# Remodelling a minibinder against the TGS domain of yeast threonine--tRNA ligase

The surface covered by this binder comprised a short helix, a leucine on a strand, and neighbouring loops that offered exposed backbone, hydrophobic side chains and a pair of aspartates. It belonged to the TGS domain of cytoplasmic threonine--tRNA ligase from Saccharomyces cerevisiae.

Target sequence: SMPRVPLKIVLKDGAVKEATSWETTPMDIAKGISKSLADRLCISKVNGQLWDLDRPFEGEANEEIKL

Starting binder, 94 residues: SEEEEEEEKMKKVFEEKLIKLSELINEFLEKYGGEETEEAEEELRIILRSSLRNIMRLGKKFPKFAAEVIRLLKQKFAKNPQVSRTINKVLAQL

A model of the two together, with the target as the first chain:
Amino acid sequence: SMPRVPLKIVLKDGAVKEATSWETTPMDIAKGISKSLADRLCISKVNGQLWDLDRPFEGEANEEIKL
Amino acid sequence: SEEEEEEEKMKKVFEEKLIKLSELINEFLEKYGGEETEEAEEELRIILRSSLRNIMRLGKKFPKFAAEVIRLLKQKFAKNPQVSRTINKVLAQL
Repeated sequence: SMPRVPLKIVLKDGAVKEATSWETTPMDIAKGISKSLADRLCISKVNGQLWDLDRPFEGEANEEIKL
Repeated sequence: SEEEEEEEKMKKVFEEKLIKLSELINEFLEKYGGEETEEAEEELRIILRSSLRNIMRLGKKFPKFAAEVIRLLKQKFAKNPQVSRTINKVLAQL
């Protein structure tokens, strides 16, 4: 199985959220921001790549997420 | 009433999901020009799986709105076999 390591997720506005690789999902981040955001999202982009909202981050530290 | 206000608010959320998902599919079609490569098929699956799963999840409390979004989505892309096939395949797996 894949190792769980700390990640820093950099949002479009520059805000930094903490996450865990292979565990935290973009939907988890959205829910931590607001229910309204979580309800409105359909998909995310992780480092410019379309990314399922329920797919855990797989990258290394300091990955950037654009919602 | 409060129930009517919440229902009207959620109706708009589902309408926004239809609009956004339609935009994502149209952007996909523009990007790949109708090609059915593995890359194109995978991208379409990602768009639809994420979006439809989230529509169905939110639709557990509002099944009529979710059903209407799915009906309109199927209607909108009925003449595109790639999109229609993938919508049906993803829905069957949810």

All structures and binding changes described here were computed from modelled interfaces, not measured.

Two binder helices formed the starting interface. Helix 1 lay along target Asp39 to Ile43, while helix 2 reached target Cys42, Ile43 and the stretch from Leu50 to Asp54. Each design was made from the best so far, called the baseline, and every replacement was in the binder.

## Isoleucine 46 to leucine and serine 50 to asparagine

On helix 2, Ile46 grazed target Ile43, Leu50, Trp51 and Asp52. Ser50 hydrogen-bonded to the backbone of target Cys42 and Leu53 and rested against Ile43 and Asp52. Versus the baseline, the pair was predicted to bind far worse.

No reliable pose emerged, and the baseline stood. A serine hydroxyl reaches backbone at very short range, so the longer asparagine may not have fitted, although its effect was not separated from leucine's.

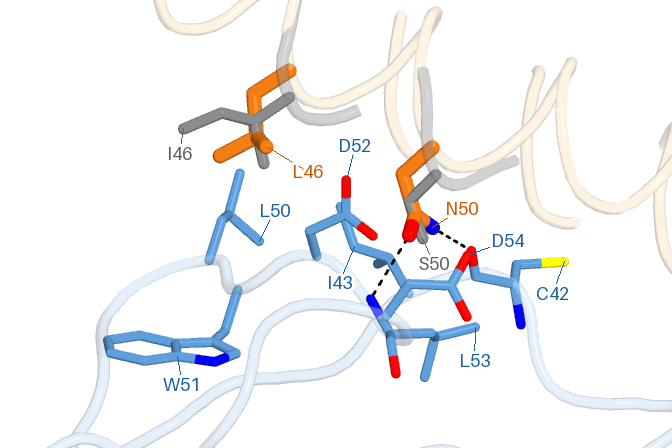
Serine 50 to asparagine and isoleucine 46 to leucine, with old side chains gray, new ones orange, and target residues including Cys42, Ile43 and Leu53 blue. Here and below, any dashes link polar atoms that lie close in one sampled model; a bond that most other predictions lack is treated as absent in the text.

## Isoleucine 47 to alanine and leucine 58 to lysine

Also on helix 2, Ile47 leaned on target Leu50, and Leu58 on target Asp39. For this variant, the modelled interface bound far worse.

The binder could not be placed with confidence, and both replacements were dropped. Alanine may have left target Leu50 poorly covered, but lysine could also have been responsible.

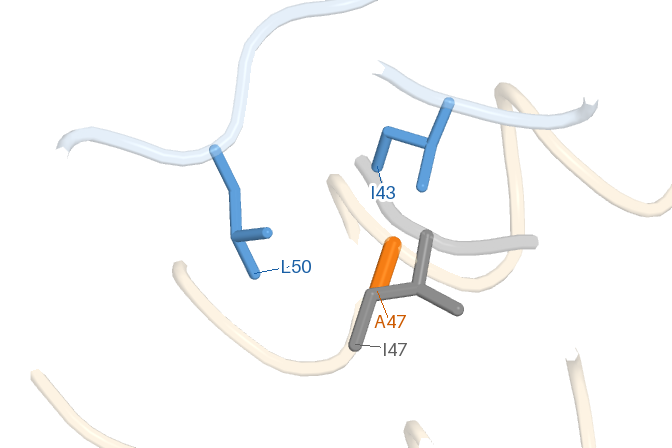
Isoleucine 47 to alanine, with target Ile43 and Leu50.

## Valine 13 to histidine and leucine 24 to aspartate

On helix 1, Val13 touched target Asp39, and Leu24 touched target Ile43. With both replaced, the binder was expected to bind much less readily.

The pose changed: His13 met target Ile43 and Leu50 and hydrogen-bonded to Asp52, while binder Asp24 had no lasting partner. A carboxylate is costly to bury against isoleucine, which may have encouraged the move. Neither replacement was kept.

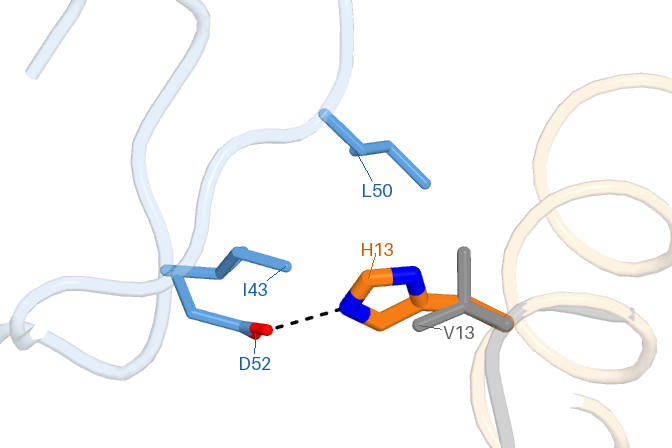
Valine 13 to histidine near target Ile43, Leu50 and Asp52, with the old binder laid onto the new pose.

## Serine 50 to lysine and arginine 53 to threonine

Ser50 bridged the backbone of target Cys42 and Leu53, and Arg53, a turn along helix 2, formed salt bridges with target Asp52 and Asp54. Predicted affinity for this variant fell sharply.

There was no dependable pose, and the baseline stayed. Lysine was probably too long for the serine's niche, and threonine offered no charge to the aspartates; either could have mattered.

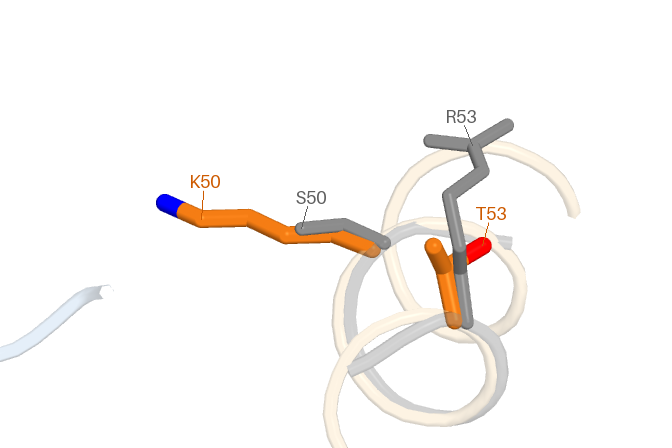
Serine 50 to lysine and arginine 53 to threonine, with the old binder laid onto the new pose and no target residue near enough to draw.

## Valine 13 to tyrosine and asparagine 54 to phenylalanine

Val13 sat against target Asp39, while Asn54 on helix 2 brushed target Met27, Leu41, Cys42, Leu53 and Asp54. Against the baseline, computed binding was far worse.

No trustworthy pose was available to explain why, and the design was set aside. Either ring might have crowded the interface, and phenylalanine could not hydrogen-bond to nearby backbone.

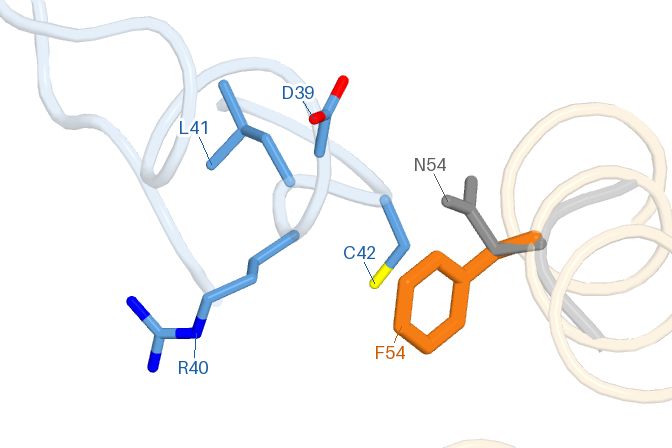
Asparagine 54 to phenylalanine near target Asp39 to Cys42, with the old binder laid onto the new pose.

## Isoleucine 46 to valine and serine 51 to alanine

Ile46 made only glancing contacts around target Leu50, and Ser51, also on helix 2, lay against target Cys42. This variant's interface was predicted to bind better.

Val46 still skimmed target Ile43, Leu50 and Asp52, and Ala51 still met target Cys42, so the contacts explained little. Alanine favors helices and is easier to bury than serine, a plausible but unisolated contribution. Both replacements entered the baseline.

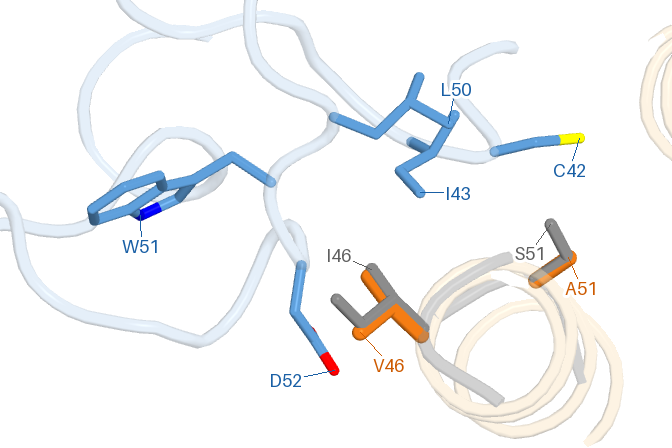
Isoleucine 46 to valine and serine 51 to alanine, with target Cys42, Ile43 and Leu50 to Asp52.

## Leucine 58 to arginine

Leu58 rested against target Asp39. Carrying arginine there, the binder was expected to bind far less readily.

Arg58 formed a salt bridge with target Asp39 but also approached the positive target Lys35. Elsewhere, gains included a salt bridge from binder Glu6 to that lysine, while binder Leu24 left target Ile43. Repulsion may have outweighed the new pairings, a reason to inspect a charged partner's neighbours. Leucine was retained.

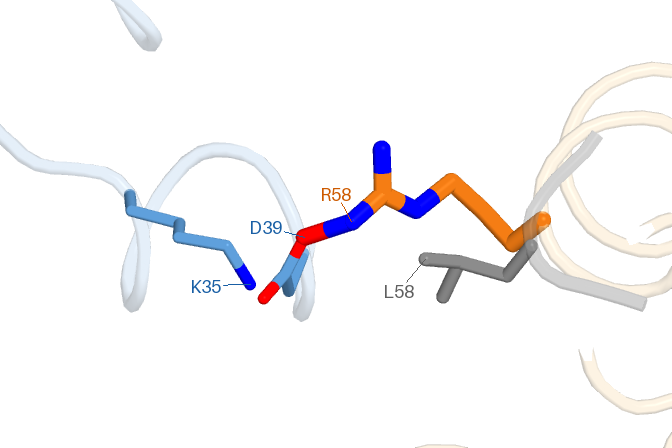
Leucine 58 to arginine, with target Lys35 and Asp39.

## Lysine 20 to tyrosine

Lys20 on helix 1 lay against target Cys42. Predicted affinity for the tyrosine variant dropped steeply.

Tyr20 kept that contact, but binder Val13 shifted from target Asp39 to Arg40, and binder Leu24 lost target Ile43. New hydrogen bonds to the target backbone appeared too, so the contacts gave no clear explanation. The ring perhaps nudged helix 1 out of position. Lysine stayed.

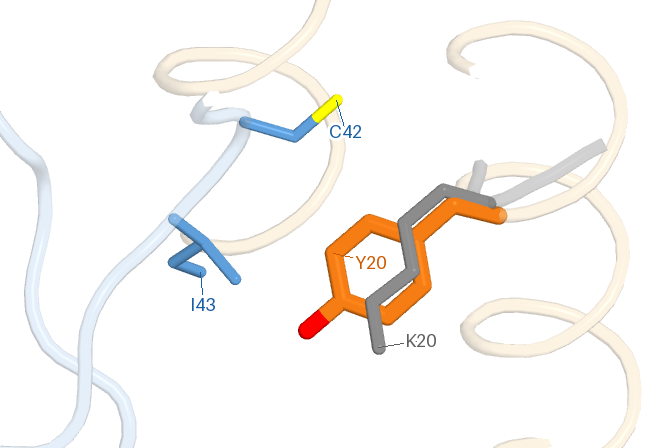
Lysine 20 to tyrosine, with target Cys42 and Ile43.

## Lysine 9 to tyrosine and asparagine 54 to histidine

Lys9 on helix 1 had no consistent target contact, and Asn54 only skirted target Met27 and the loops. Versus the baseline, the pair was predicted to bind better.

Tyr9 lay against target Asp39 and hydrogen-bonded to it. His54 contacted target Met27 and Asp39 and hydrogen-bonded to the backbone of Ala38 and Leu41. Binder Glu16 gained target Arg40, while binder Lys17 and Leu58 lost packing contacts. Both polar rings could fill space and bond at once, which probably suited this region, though neither could be credited alone. Both were carried forward.

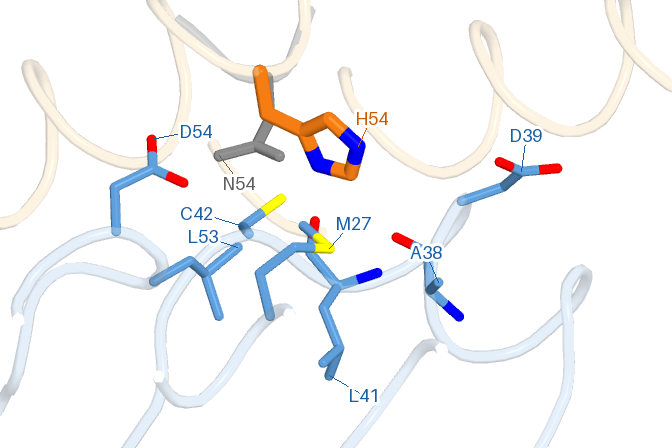
Asparagine 54 to histidine, with target residues including Met27, Ala38, Asp39 and Leu41.

## Lysine 17 to glutamine and serine 50 to tyrosine

Lys17 on helix 1 hydrogen-bonded to the target backbone at Asp39 and Leu41, as Ser50 did at Cys42 and Leu53. For this variant, the modelled interface bound far worse.

Gln17 preserved its predecessor's bonds and added one to target Arg40. Tyr50 spread over target Ile43, Leu50, Trp51 and Asp52 without the serine's hydrogen bonds, and binder Glu43 and Ala51 lost packing contacts. Removing Ser50 seemed the likelier cause, consistent with the asparagine and lysine designs. The baseline was unchanged.

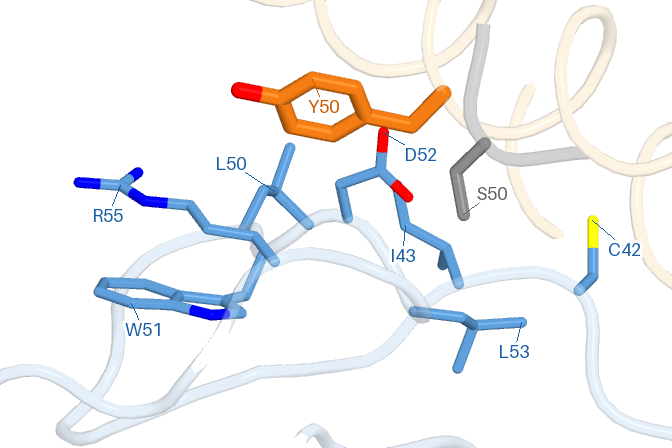
Serine 50 to tyrosine, with target residues including Cys42, Ile43 and Leu50 to Leu53.

## Lysine 17 to leucine

Lys17 still bonded to the backbone of target Asp39 and Leu41. With leucine in its place, the binder was expected to bind more readily.

Leu17 gave up those bonds and settled against target Arg40. Binder Lys20 now hydrogen-bonded to that arginine's backbone, and binder Arg49 formed a salt bridge with target Asp52. The old bonds may not have repaid the cost of stripping water from a charged amine, whereas leucine could cover the arginine's hydrocarbon stem cheaply. Leu17 joined the baseline.

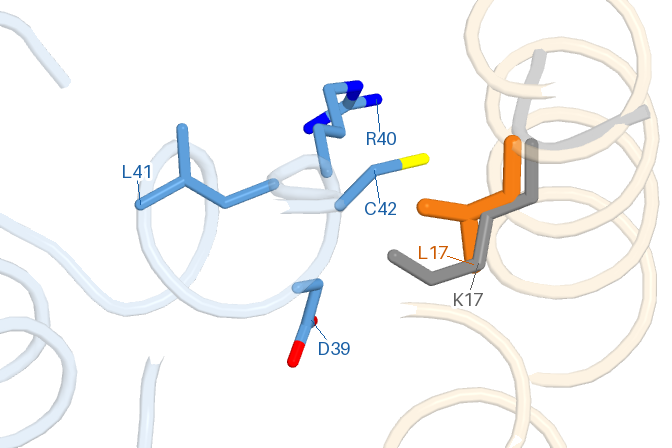
Lysine 17 to leucine, with target Asp39, Arg40, Leu41 and Cys42.

## Alanine 51 to glycine and arginine 53 to lysine

Ala51 touched target Cys42 and by now shared a backbone hydrogen bond with it, while Arg53 paired with target Asp52 and Asp54. Predicted affinity stayed about the same.

Gly51 kept only the backbone bond, Lys53 paired only with target Asp54, and binder His54 gained target Leu53. A small residue and a positive charge apparently sufficed. Neither replacement was adopted.

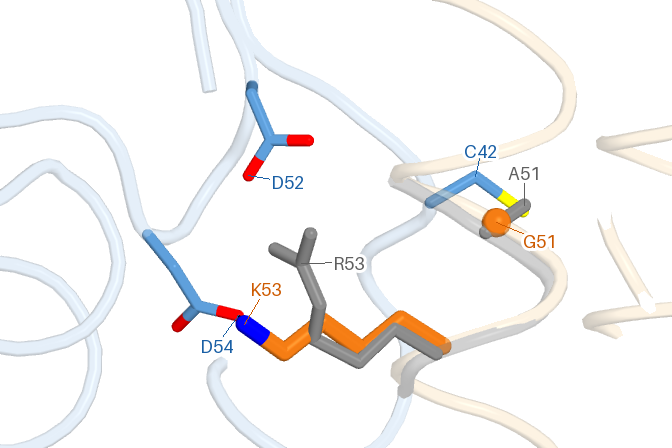
Arginine 53 to lysine and alanine 51 to glycine, with target Cys42, Asp52 and Asp54.

## Alanine 51 to valine

Ala51 met target Cys42 through both packing and a backbone hydrogen bond. Compared with the baseline, valine was predicted to bind slightly worse.

Val51 retained the packing but lost the bond, and binder Glu16, Leu17 and Lys20 lost contacts with target Arg40. The branched side chain probably held the chains a little apart. Alanine remained.

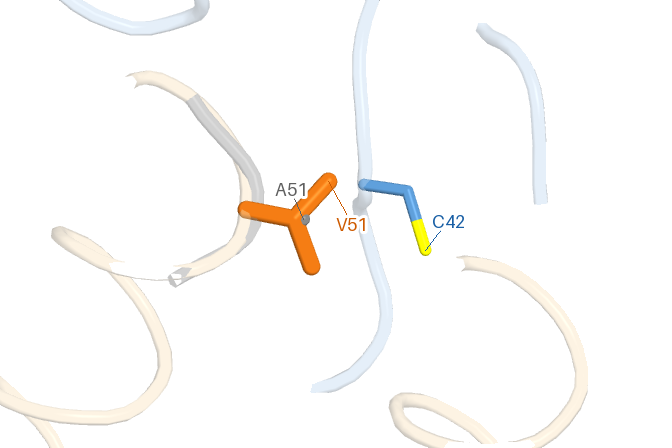
Alanine 51 to valine, with target Cys42.

## Lysine 12 to glycine and lysine 20 to asparagine

On helix 1, Lys12 had no persistent target partner, and Lys20 hydrogen-bonded to the backbone of target Arg40. This variant's computed interface bound worse.

Gly12 remained out of contact, and Asn20 kept the bond. Binder Tyr9 gained a hydrogen bond to target Arg40, but it and Val13 lost packing, and binder Arg49 lost its salt bridge. Glycine may have loosened the helix. The pair was discarded.

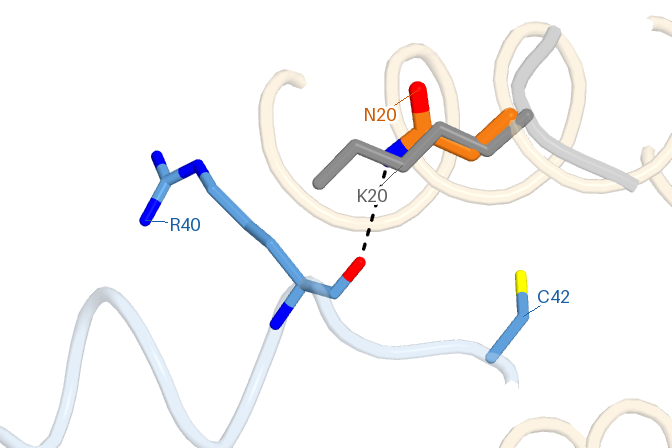
Lysine 20 to asparagine in the paired design, with target Arg40 and Cys42.

## Lysine 20 to asparagine

Lys20, bonded to the backbone of target Arg40, was now replaced alone. The binder was expected to bind about as before.

Asn20 again kept the bond, and additions elsewhere included a salt bridge from binder Glu27 to target Lys66. The comparison implicated Gly12 in the previous loss, suggesting that a residue without target contacts could matter through helix stability. The baseline kept lysine.

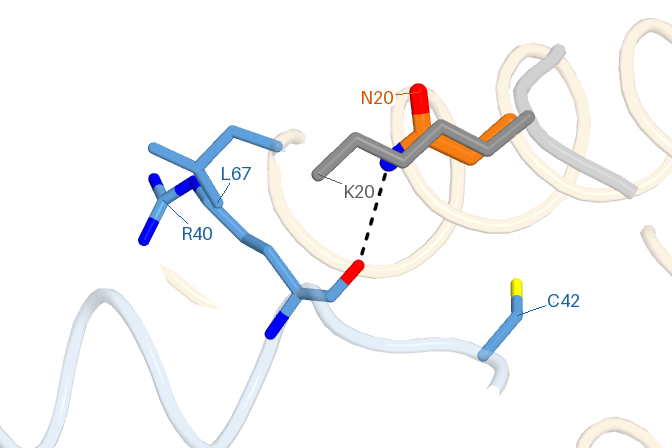
Lysine 20 to asparagine alone, with target Arg40, Cys42 and Leu67.

## Valine 46 to methionine and isoleucine 47 to leucine

Val46 lightly touched target Ile43, Leu50 and Asp52, while Ile47 rested on target Leu50. Predicted affinity for this variant was essentially unchanged.

Met46 lay across target Ile43, Leu50 and Trp51, and Leu47 turned to target Ile43. Binder Leu24 lost that isoleucine, and binder Arg53 lost its salt bridge with target Asp52, so gains and losses may have cancelled. Neither replacement was kept.

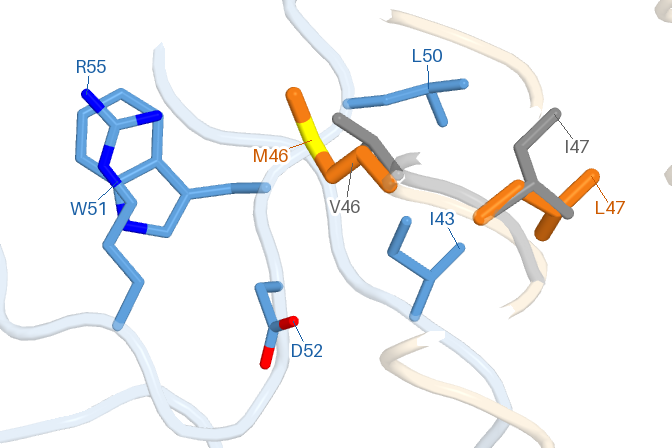
Valine 46 to methionine and isoleucine 47 to leucine, with target residues including Ile43, Leu50 and Trp51.

## The resulting binder and the target's preferences

The best design carried lysine 9 to tyrosine, lysine 17 to leucine, isoleucine 46 to valine, serine 51 to alanine and asparagine 54 to histidine. Its interface was confidently modelled, and it was predicted to bind far better than the start.

Final binder: SEEEEEEEYMKKVFEELLIKLSELINEFLEKYGGEETEEAEEELRVILRSALRHIMRLGKKFPKFAAEVIRLLKQKFAKNPQVSRTINKVLAQL

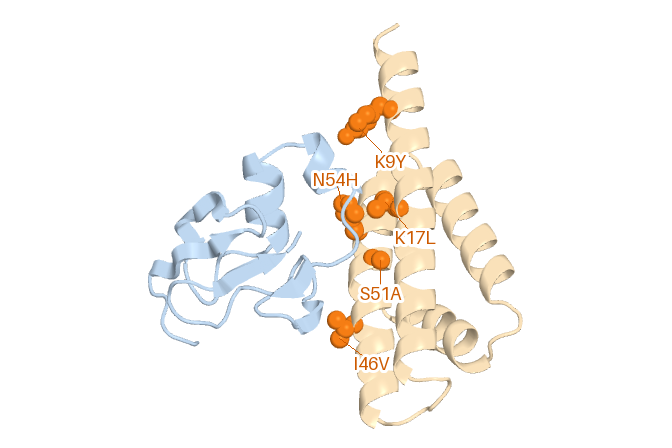
The final complex, with the target pale blue, the binder pale orange and side chains that differ from the start as orange spheres.

On binder helix 2, the predictions favored small residues against the target's loops: Ser50 bonding to the backbone of target Cys42 and Leu53, and Ala51 beside Cys42. Around them they favored hydrophobic side chains at binder positions 46 and 47, positive charges at 49, 53 and 57 facing target Asp52 and Asp54, and histidine at 54, tested together with Tyr9. On helix 1, the favored arrangement had Tyr9 and Val13 at target Asp39, binder Glu16, Leu17 and a hydrogen-bonding residue 20 around target Arg40, and binder Leu24 over target Cys42 and Ile43.

The predictions argued against arginine at binder position 58, tyrosine at 20, glycine at 12 and, mildly, valine at 51. Every design that enlarged Ser50 was also predicted to bind far worse, although each carried a second replacement.